# Reading a Nanobody's Contacts with a BspA-Family Protein, Change by Change

The target is a BspA family leucine-rich repeat surface protein from Coriobacteriia. Everything said here about structure or binding is computed, and none of it has been measured.

Target sequence: MPAIGLPSAIRTACMFRGCRSLTSLDMAGYDLHSAVDLHHMFSECWKLEQVGASTWNIPRASDVNKMFFDCQNLHEDLRHWQLTHLILADGFSLNSPGILVPDGIDNASIRRDR

Starting binder, a nanobody numbered sequentially along its chain: QVQLVESGGGSVQAGGSLRLSCAASGSVDSIFPAGWYRQAPGKQRELVAAINSDGSTNYADFVKGRFTISRDNAKNTVYLQMNSLKPEDTAVYYCKAVVLPAGRGGETDLYWGQGTQVTVSS

Here is the predicted structure of the unmutated complex.
């Protein structure tokens, strides 16, 4: 079951932003190895409970600003993510208490934009 | 081989201004997201400001409106305008960027520049 995902996609930003009624989405094992911009991908998915993000291949992820912002019911252990290309991560999992964050991300921070 | 090249560093008196630039040395489709980092002697390298090609920005708290990051997408260049400089801003400033090479055969990867010295005297 390997070849599932979006291996050529450079941007998945905002893909499910504001999907407030979505309760389930199965993206386990997704190959996203080209993705650079994933900002707001699941922002405000209030009812989403699982997406399988812990199993993704995302070695190039660089902008993950608010990627899981306000995902109040989502439970994901992302501590194994290797975010060697990380540049922007403001509010990555703010208001998302079920997300365990990888190193280098401050779960509680939003930095002001000027 | 692609390299990030910083320019604009130098010495200035407190209260002065400098403008740093960072650009790729080769043909590239993008150098974004990108950021400026600094390292003073004996300290860890720390974020100053970051930007993506859509204009999204992030600033460290110590900037307090004195520095502005900007970009020119057509030139694949990122800038840091540093105003109201203080002696505490003395450091080597580094550009960090995700580079998407032009054409085939290149892979998107992370690059650091070699750094440019900023010295602010009293």
């Amino acid at each position: 079951m390997p070849a599932i995902g979006l291996p050529s996609a450079i941007r998945t930003a905002c893909m499910f932003r504001g999907c407030r009624s979505l309760t389930s989405l199965d993206m386990a094992g997704y190959d996203l190895h080209s993705a650079v911009d994933l900002h707001h991908m699941f922002s405000e998915c209030w009812k989403l409970e699982q997406v399988g993000a812990s199993t993704w291949n995302i070695p190039r992820a660089s902008d993950v600003n608010k990627m899981f912002f306000d995902c109040q019911n989502l439970h994901e252990d992302l501590r194994h993510w290797q975010l060697t290309h990380l540049i922007l991560a403001d509010g990555f999992s703010l208001n998302s208490p079920g997300i365990l964050v990888p190193d280098g991300i401050d779960n509680a921070s939003i930095r002001r934009d000027r | 081989q692609v390299q990030l090249v910083e320019s604009g560093g130098g010495s200035v008196q407190a209260g002065g201004s400098l403008r740093l630039s960072c650009a790729a040395s080769g043909s590239v489709d993008s150098i974004f997201p990108a950021g400026w980092y600094r390292q003073a002697p004996g300290k860890q390298r720390e974020l100053v400001a970051a930007i993506n090609s859509d204009g999204s920005t992030n600033y460290a708290d110590f900037v307090k409106g004195r520095f502005t990051i900007s970009r020119d997408n057509a030139k694949n260049t990122v800038y840091l305008q540093m105003n109201s400089l203080k002696p505490e801003d003395t450091a080597v400033y580094y550009c960090k960027a995700v580079v998407l090479p032009a054409g085939r055969g290149g892979e998107t990867d992370l690059y650091w520049g070699q750094g440019t010295q900023v010295t602010v005297s009293s």

## 1. T57→V + L110→F

T57, in the binder's CDR2, hydrogen-bonds to the target's D113. L110, in CDR3, packs against the target's H85 and also bonds to it through its backbone. The first change swaps a hydroxyl for a methyl group; the second swaps a branched chain for an aromatic ring.

If T57→V + L110→F is applied to the binder, binding is predicted to go down, by a large margin. The starting design remains the incumbent. The variant's modelled placement is too uncertain to read new contacts from. Valine's side chain cannot hydrogen-bond to D113, which may be part of the cost.

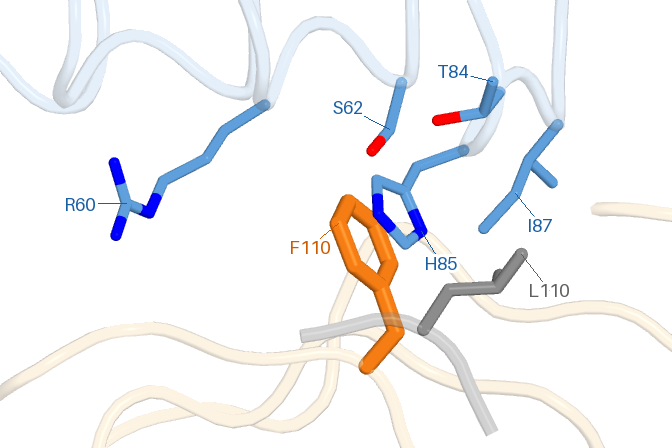
Close-up of L110→F near target residues R60, S62, T84, H85 and I87, with the old side chain gray, the new one orange and the target blue. Only one of the repeated predictions is pictured each time, with dashes for its possible hydrogen bonds; the discussion ignores those that don't recur across predictions.

## 2. N58→Y + R104→P

N58, in CDR2, packs against the target's R111. R104, in CDR3, has no lasting contact with the target. Tyrosine is much larger than asparagine and aromatic, while proline removes arginine's positive charge.

As a result of N58→Y + R104→P, affinity toward the target is predicted to be lost, so the incumbent stays. The model does not settle on a reliable pose here either. The added bulk at 58 may be hard to accommodate, though the paired change at 104 could also contribute.

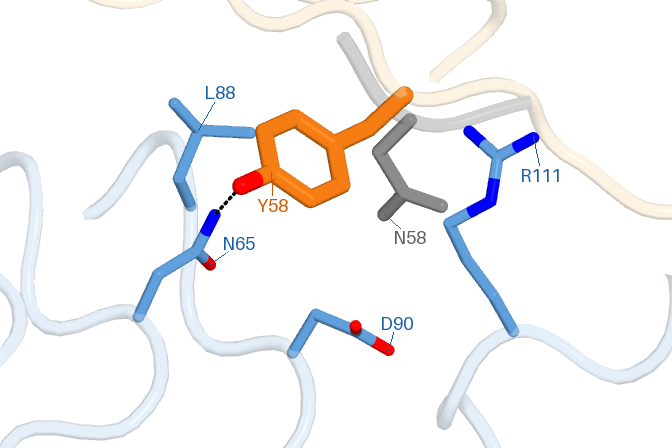
Close-up of N58→Y near target residues N65, L88, D90 and R111.

## 3. A34→N + I51→F

A34, in CDR1, only grazes the target's I87, and I51, in CDR2, makes similarly light contact with L88. Both replacements are larger, and asparagine is also polar.

Carrying A34→N + I51→F, the binder is predicted to form an interaction with the target that is far weaker than that of the incumbent, which is kept. No dependable set of new contacts emerges. Light contact need not mean spare room, and crowding is a plausible reason.

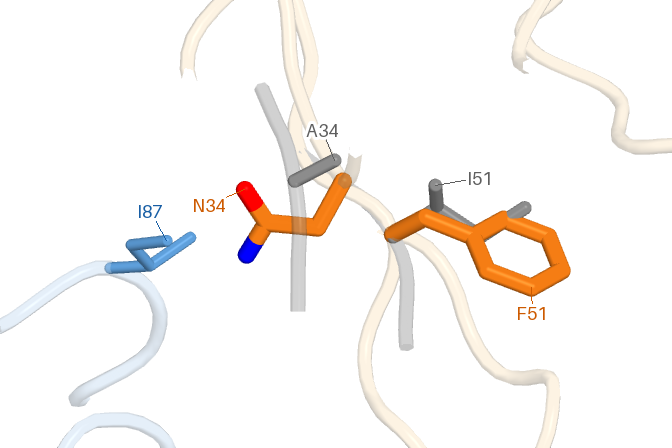
Close-up of A34→N and I51→F, laid onto the earlier design's pose, near target residue I87.

## 4. A34→F + L110→V

The same alanine beside the target's I87 now becomes phenylalanine. L110, with its packing and backbone bond to the target's H85, becomes valine, which is nonpolar but shorter.

The A34→F + L110→V variant, set against the incumbent, is predicted to be a much weaker binder of the target. The incumbent is unchanged, and the new pose is not trustworthy enough to describe. Extra size at 34 may again be a burden, but the pair cannot separate that from the shorter side chain at 110.

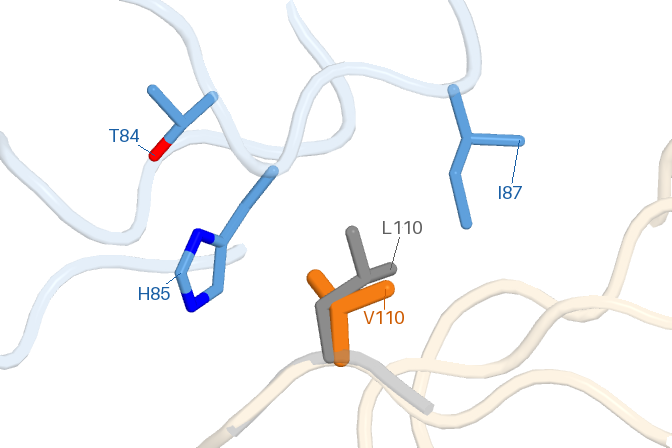
Close-up of L110→V near target residues T84, H85 and I87.

## 5. T108→L + D109→L

These neighbors sit in CDR3. T108 bonds through its backbone to the target's R60, and D109 hydrogen-bonds to the target's H85. Both become leucine, trading polar side chains for greasy ones.

If T108→L + D109→L is applied to the binder, binding is predicted to go down, again by a large margin, and the incumbent holds. The contacts that replace the old ones cannot be read with confidence. Losing aspartate's negative charge beside H85 may hurt, since histidine can carry a positive charge.

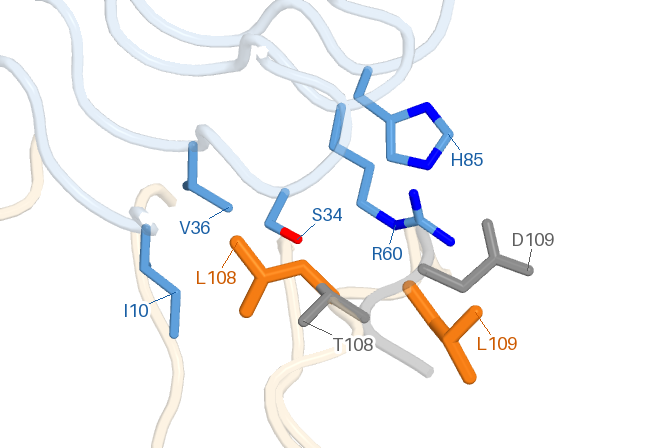
Close-up of T108→L and D109→L, laid onto the earlier design's pose, near target residues I10, S34, V36, R60 and H85.

## 6. G35→I + T108→E

G35, in CDR1, lightly touches the target's I87. Isoleucine gives this position a bulky side chain where there was none. T108, whose backbone bonds to the target's R60, becomes negatively charged glutamate.

As a result of G35→I + T108→E, affinity toward the target is predicted to be lost, and heavily; the incumbent stays. The modelled pose is unreliable. A negative charge near R60 might look attractive on paper, but any benefit is not enough here, perhaps because of the new bulk at 35.

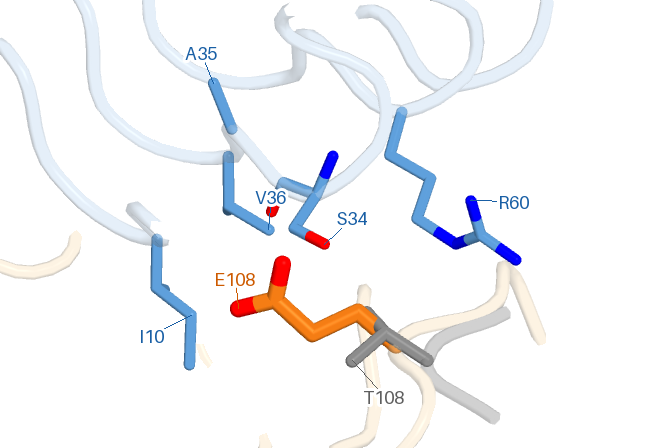
Close-up of T108→E, laid onto the earlier design's pose, near target residues I10, S34, A35, V36 and R60.

## 7. T57→R + T108→V

T57 again starts with its hydrogen bond to the target's D113, and T108 with its backbone bond to R60. Arginine brings length and a positive charge; valine brings a nonpolar side chain of similar size to threonine.

Carrying T57→R + T108→V, the binder is predicted to form an interaction with the target that is far weaker than that of the incumbent, which is retained. Arginine could in principle attract D113, yet no firm pose shows whether it does. The contacts therefore leave this result unexplained.

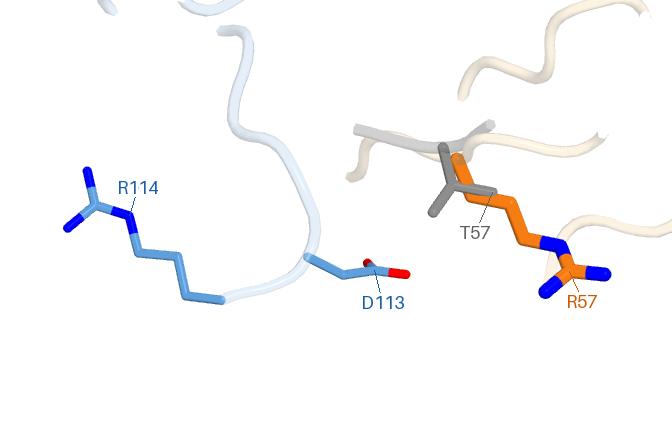
Close-up of T57→R near target residues D113 and R114.

## 8. N52→L + L110→T

N52, in CDR2, hydrogen-bonds to the target's D37 and D63 and packs on L88. Leucine keeps the bulk but loses the polarity. L110, beside the target's H85, becomes the smaller, more polar threonine.

The N52→L + L110→T variant, set against the incumbent, is predicted to be a far weaker binder of the target. The incumbent remains, and the variant's own contacts stay unresolved. A likely cost is that leucine cannot hydrogen-bond to either aspartate.

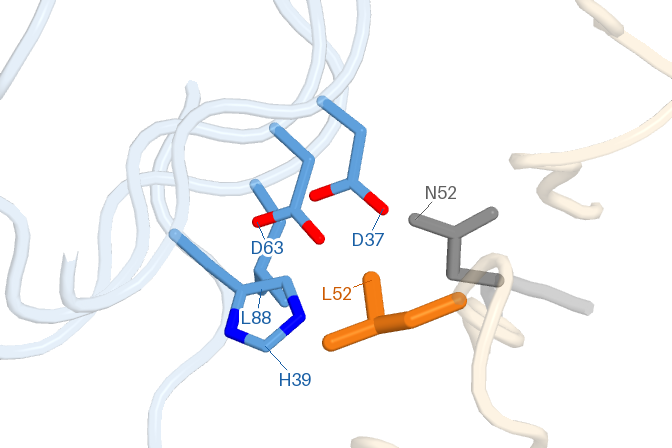
Close-up of N52→L near target residues D37, H39, D63 and L88.

## 9. T57→I + D109→Q

Isoleucine removes the hydroxyl that links T57 to the target's D113. Glutamine at 109 stays polar but gives up the negative charge next to the target's H85.

If T57→I + D109→Q is applied to the binder, binding is predicted to go down by a large margin, leaving the incumbent in place. No pose is firm enough to show what the new side chains do. Loss of charge at 109 may matter, as it may have for leucine there.

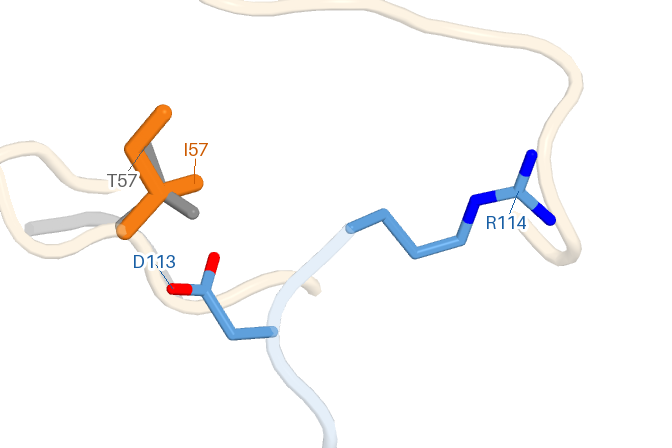
Close-up of T57→I, laid onto the earlier design's pose, near target residues D113 and R114.

## 10. F32→L + S56→E

F32, in CDR1, brushes the target's V36. S56, in CDR2, has no stable contact. Leucine is smaller than phenylalanine and still nonpolar; glutamate adds length and a negative charge.

As a result of F32→L + S56→E, affinity toward the target is predicted to be gained. Both changes are carried forward, and this variant becomes the incumbent. L32 now packs on V36, while E56 lightly touches the target's N65 and L88. Binder residues L47 and N58 also gain packing on I110, although N52 loses its bond to D37. Better nonpolar contact at V36 may help, but the two changes are not separated.

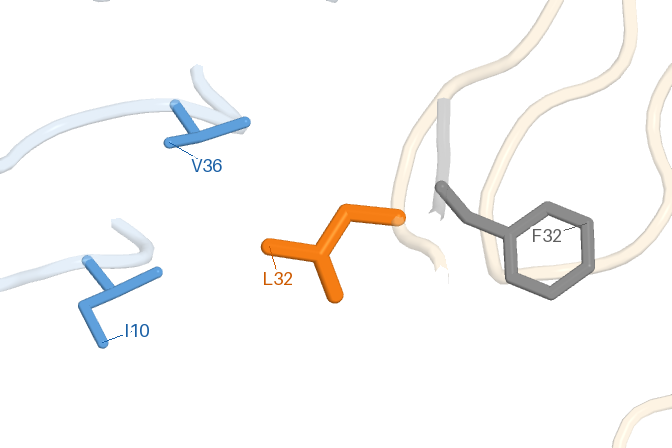
Close-up of F32→L near target residues I10 and V36.

## 11. L100→V + L110→I

In CDR3, L100 packs on the target's I10 and L110 on H85. Both replacements are nonpolar: valine is shorter, and isoleucine is the same size as leucine but branches differently.

Carrying L100→V + L110→I, the binder is predicted to form an interaction with the target that is weaker than that of the incumbent, which stays. I110 still packs on H85, but V100 loses I10, perhaps because it is shorter. Elsewhere, N52 no longer packs on L88, and D109 loses its bond to H85.

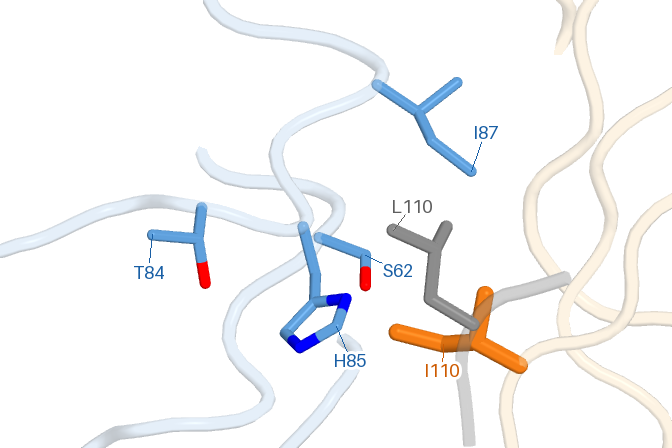
Close-up of L110→I near target residues S62, T84, H85 and I87.

## 12. A34→M + Y59→R

A34 still lightly touches the target's I87. Y59, in CDR2, grazes I110 and R111. Methionine is long and nonpolar; arginine exchanges an aromatic ring for a positive charge.

The A34→M + Y59→R variant, set against the incumbent, is predicted to be a weaker binder of the target, and the incumbent is kept. M34 touches I87 no more firmly than before. R59 forms a salt bridge with D113 and a backbone bond to R112, so new polar contacts do not guarantee a better prediction. Added bulk at 34 may offset them.

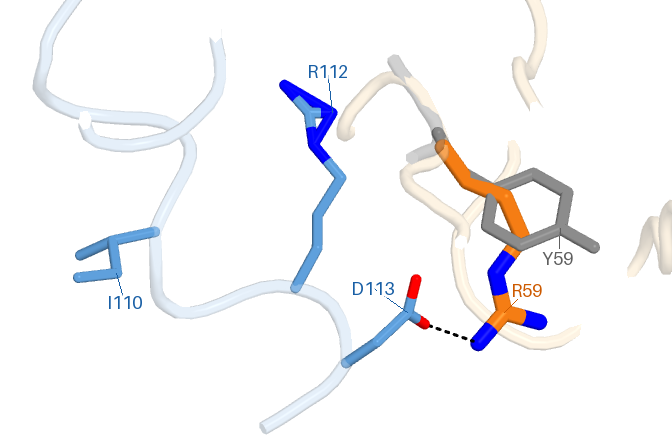
Close-up of Y59→R near target residues I110, R112 and D113.

## 13. N52→P + A97→L

N52 now bonds to the target's D63 and packs on L88. A97, in CDR3, lightly touches I87. Proline lacks asparagine's polar side chain, while leucine enlarges position 97.

If N52→P + A97→L is applied to the binder, binding is predicted to go down, and the incumbent does not change. P52 keeps the packing on L88 but loses the bond to D63, a probable cost given proline's nonpolar side chain. L97 loses even the light contact, while N58 gains packing on L88.

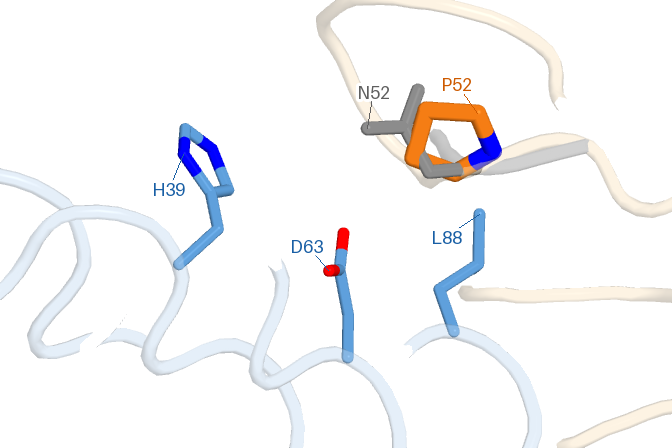
Close-up of N52→P near target residues H39, D63 and L88.

## 14. P101→F + E107→A

Both residues are in CDR3. P101 has no steady contact with the target, whereas E107 forms a salt bridge with R60. Phenylalanine adds a large aromatic ring; alanine removes the charge.

As a result of P101→F + E107→A, affinity toward the target is predicted to be gained, by a large margin. Both changes join the earlier two in the new incumbent. Neither F101 nor A107 makes a stable target contact. T108 now packs on V36 but loses its backbone bond to R60, and D109 loses its bond to H85. These contacts do not explain so large a gain, nor show which change matters more.

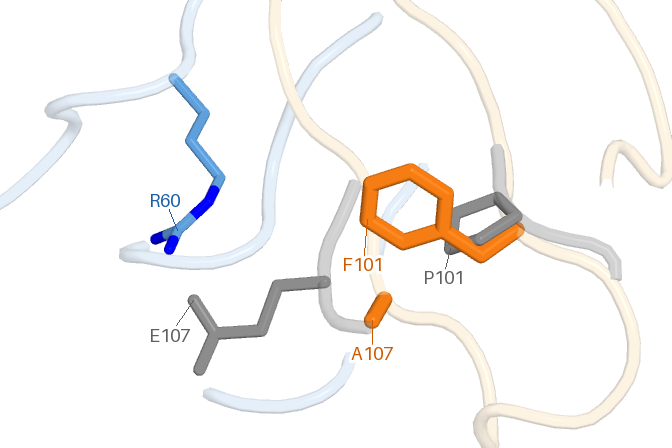
Close-up of P101→F and E107→A near target residue R60.

## 15. I51→M + E56→K

I51 lightly touches the target's L88. E56 makes light contact with H39, H40, N65 and L88. Methionine is flexible and nonpolar, while lysine reverses the charge at 56.

Carrying I51→M + E56→K, the binder is predicted to form an interaction with the target that is far weaker than that of the incumbent, which stands. M51 still grazes L88, but K56 no longer reaches the histidines. P33 loses packing on D63 and L88, and N58 loses it on D90. A positive charge may suit the area near H39 and H40 poorly.

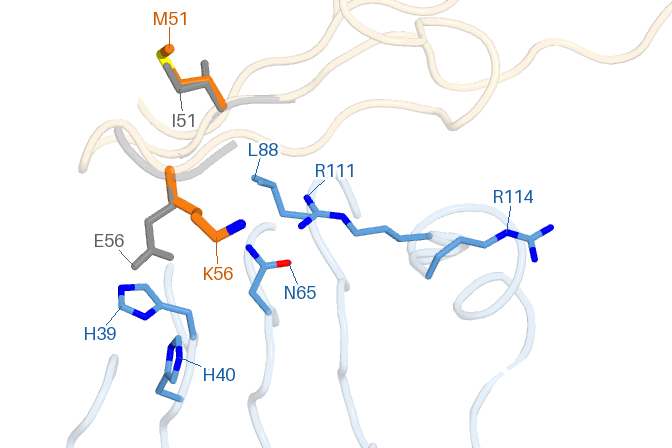
Close-up of I51→M and E56→K near target residues H39, H40, N65, L88, R111 and R114.

## 16. N58→S + V98→I

N58 hydrogen-bonds to the target's N65 and D90 and packs on D90. V98, in CDR3, packs on V36. Serine is smaller but still polar; isoleucine is slightly larger than valine.

The N58→S + V98→I variant, set against the incumbent, is predicted to be an equivalent binder of the target, so neither change is carried forward. S58 keeps the bond to D90 but not the one to N65, and P33 loses packing on L88. I98 adds S62 and H85 to its contact with V36, which may balance those losses.

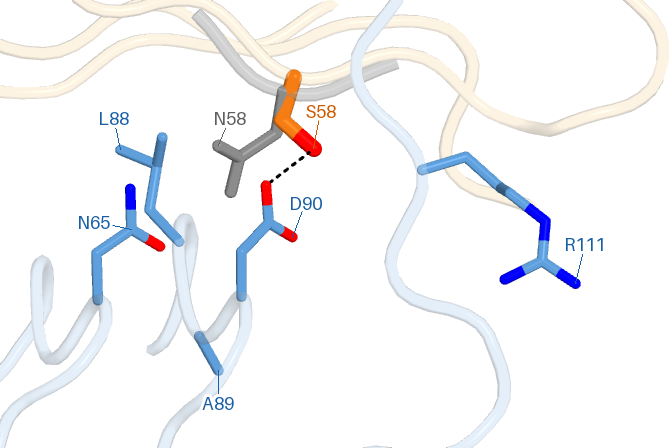
Close-up of N58→S near target residues N65, L88, A89, D90 and R111.

## 17. P33→F + S53→D

P33, in CDR1, packs on the target's V36, S62, D63, I87 and L88. S53, in CDR2, lightly touches D37. Phenylalanine enlarges a central nonpolar contact, and aspartate adds a negative charge.

If P33→F + S53→D is applied to the binder, binding is predicted to go down, and the incumbent remains. F33 keeps every old contact and adds D37. D53 forms a salt bridge with R11 but sits close to D37, whose like charge probably repels it. A50 gains packing on I87, while L32 loses V36 and D54 loses its bond to H39.

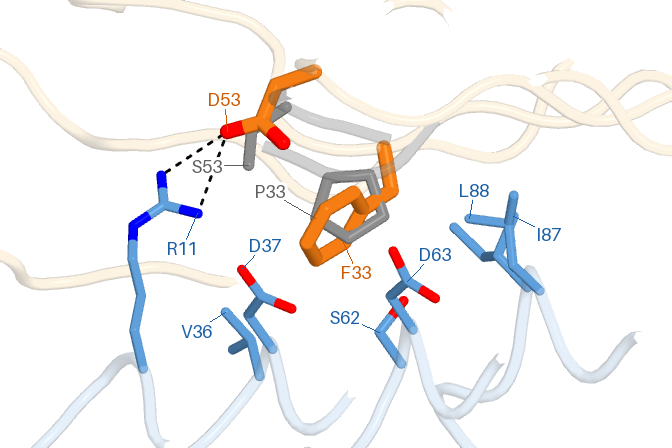
Close-up of P33→F and S53→D near target residues R11, V36, D37, S62, D63, I87 and L88.

## 18. P33→K + Y59→N

P33 starts from the same broad set of contacts. Y59 lightly touches the target's R111. Lysine puts a long, charged chain in proline's place, and asparagine replaces an aromatic ring with a small polar group.

As a result of P33→K + Y59→N, affinity toward the target is predicted to be lost by a large margin, and the incumbent is kept. The variant has no pose solid enough to interpret. A charged chain probably sits poorly beside the nonpolar V36, I87 and L88.

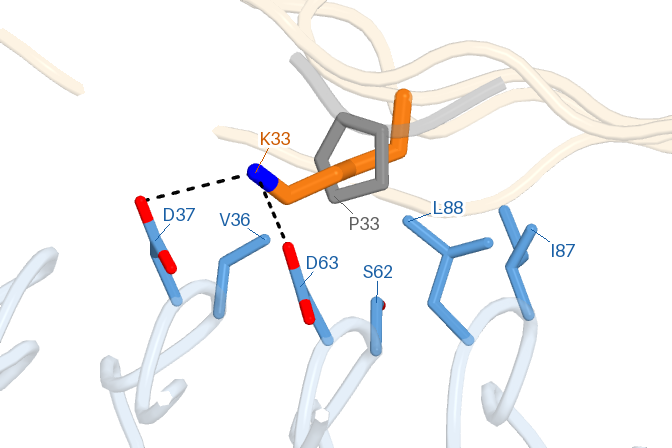
Close-up of P33→K near target residues V36, D37, S62, D63, I87 and L88.

## The design that stands at the end

The overall best is the variant from section 14, carrying F32→L, S56→E, P101→F and E107→A. It is predicted to bind far better than the starting design, with a confidently modelled interface.

Final binder: QVQLVESGGGSVQAGGSLRLSCAASGSVDSILPAGWYRQAPGKQRELVAAINSDGETNYADFVKGRFTISRDNAKNTVYLQMNSLKPEDTAVYYCKAVVLFAGRGGATDLYWGQGTQVTVSS

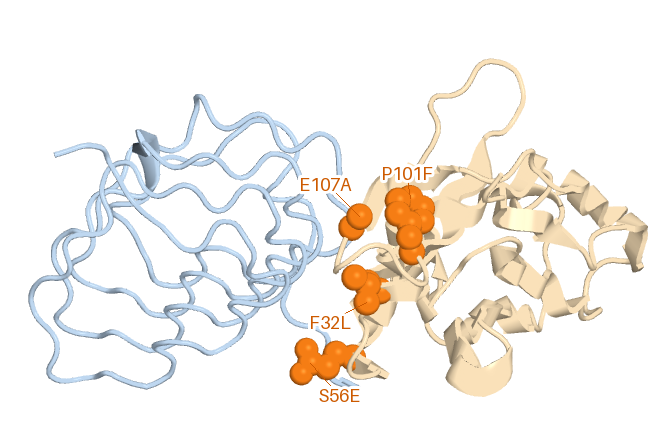
The whole final complex, with the target pale blue, the binder pale orange, and the side chains that differ from the start shown as orange spheres.

## What this target wants from a binder

The predictions favor a compact nonpolar contact with the target's V36, I87 and L88. Binder residues L32, P33, A50 and V98 supply it, helped by T108. Proline is the best choice tried at 33: phenylalanine and lysine both accompany losses, the larger one with lysine. Isoleucine at 98 appears tolerable.

Around that patch, polar side chains need specific partners. N52 bonds to D63, and both nonpolar replacements accompany losses. N58 bonds to N65 and D90; serine is tolerated in its pair, whereas bulky tyrosine accompanies a loss. D54 pairs with R11 and H39, D61 with R111, and K96 with the backbone of L86. At 56, glutamate arrives with a gain and lysine with a large loss.

The predictions also favor keeping 34 and 35 small, and leucine at 110, where it packs on H85. Every replacement tried at these positions accompanies a loss, though always in a pair. The same holds for T57 and D109, yet their original bonds to D113 and H85 are absent from the final interface, so those bonds may not be why they matter.

What to avoid, then, is bulk beside I87, charge in the nonpolar patch, and negative charge crowded against D37. Nor should salt bridges simply be counted: the largest predicted gain comes with the loss of one to R60, and its cause remains open.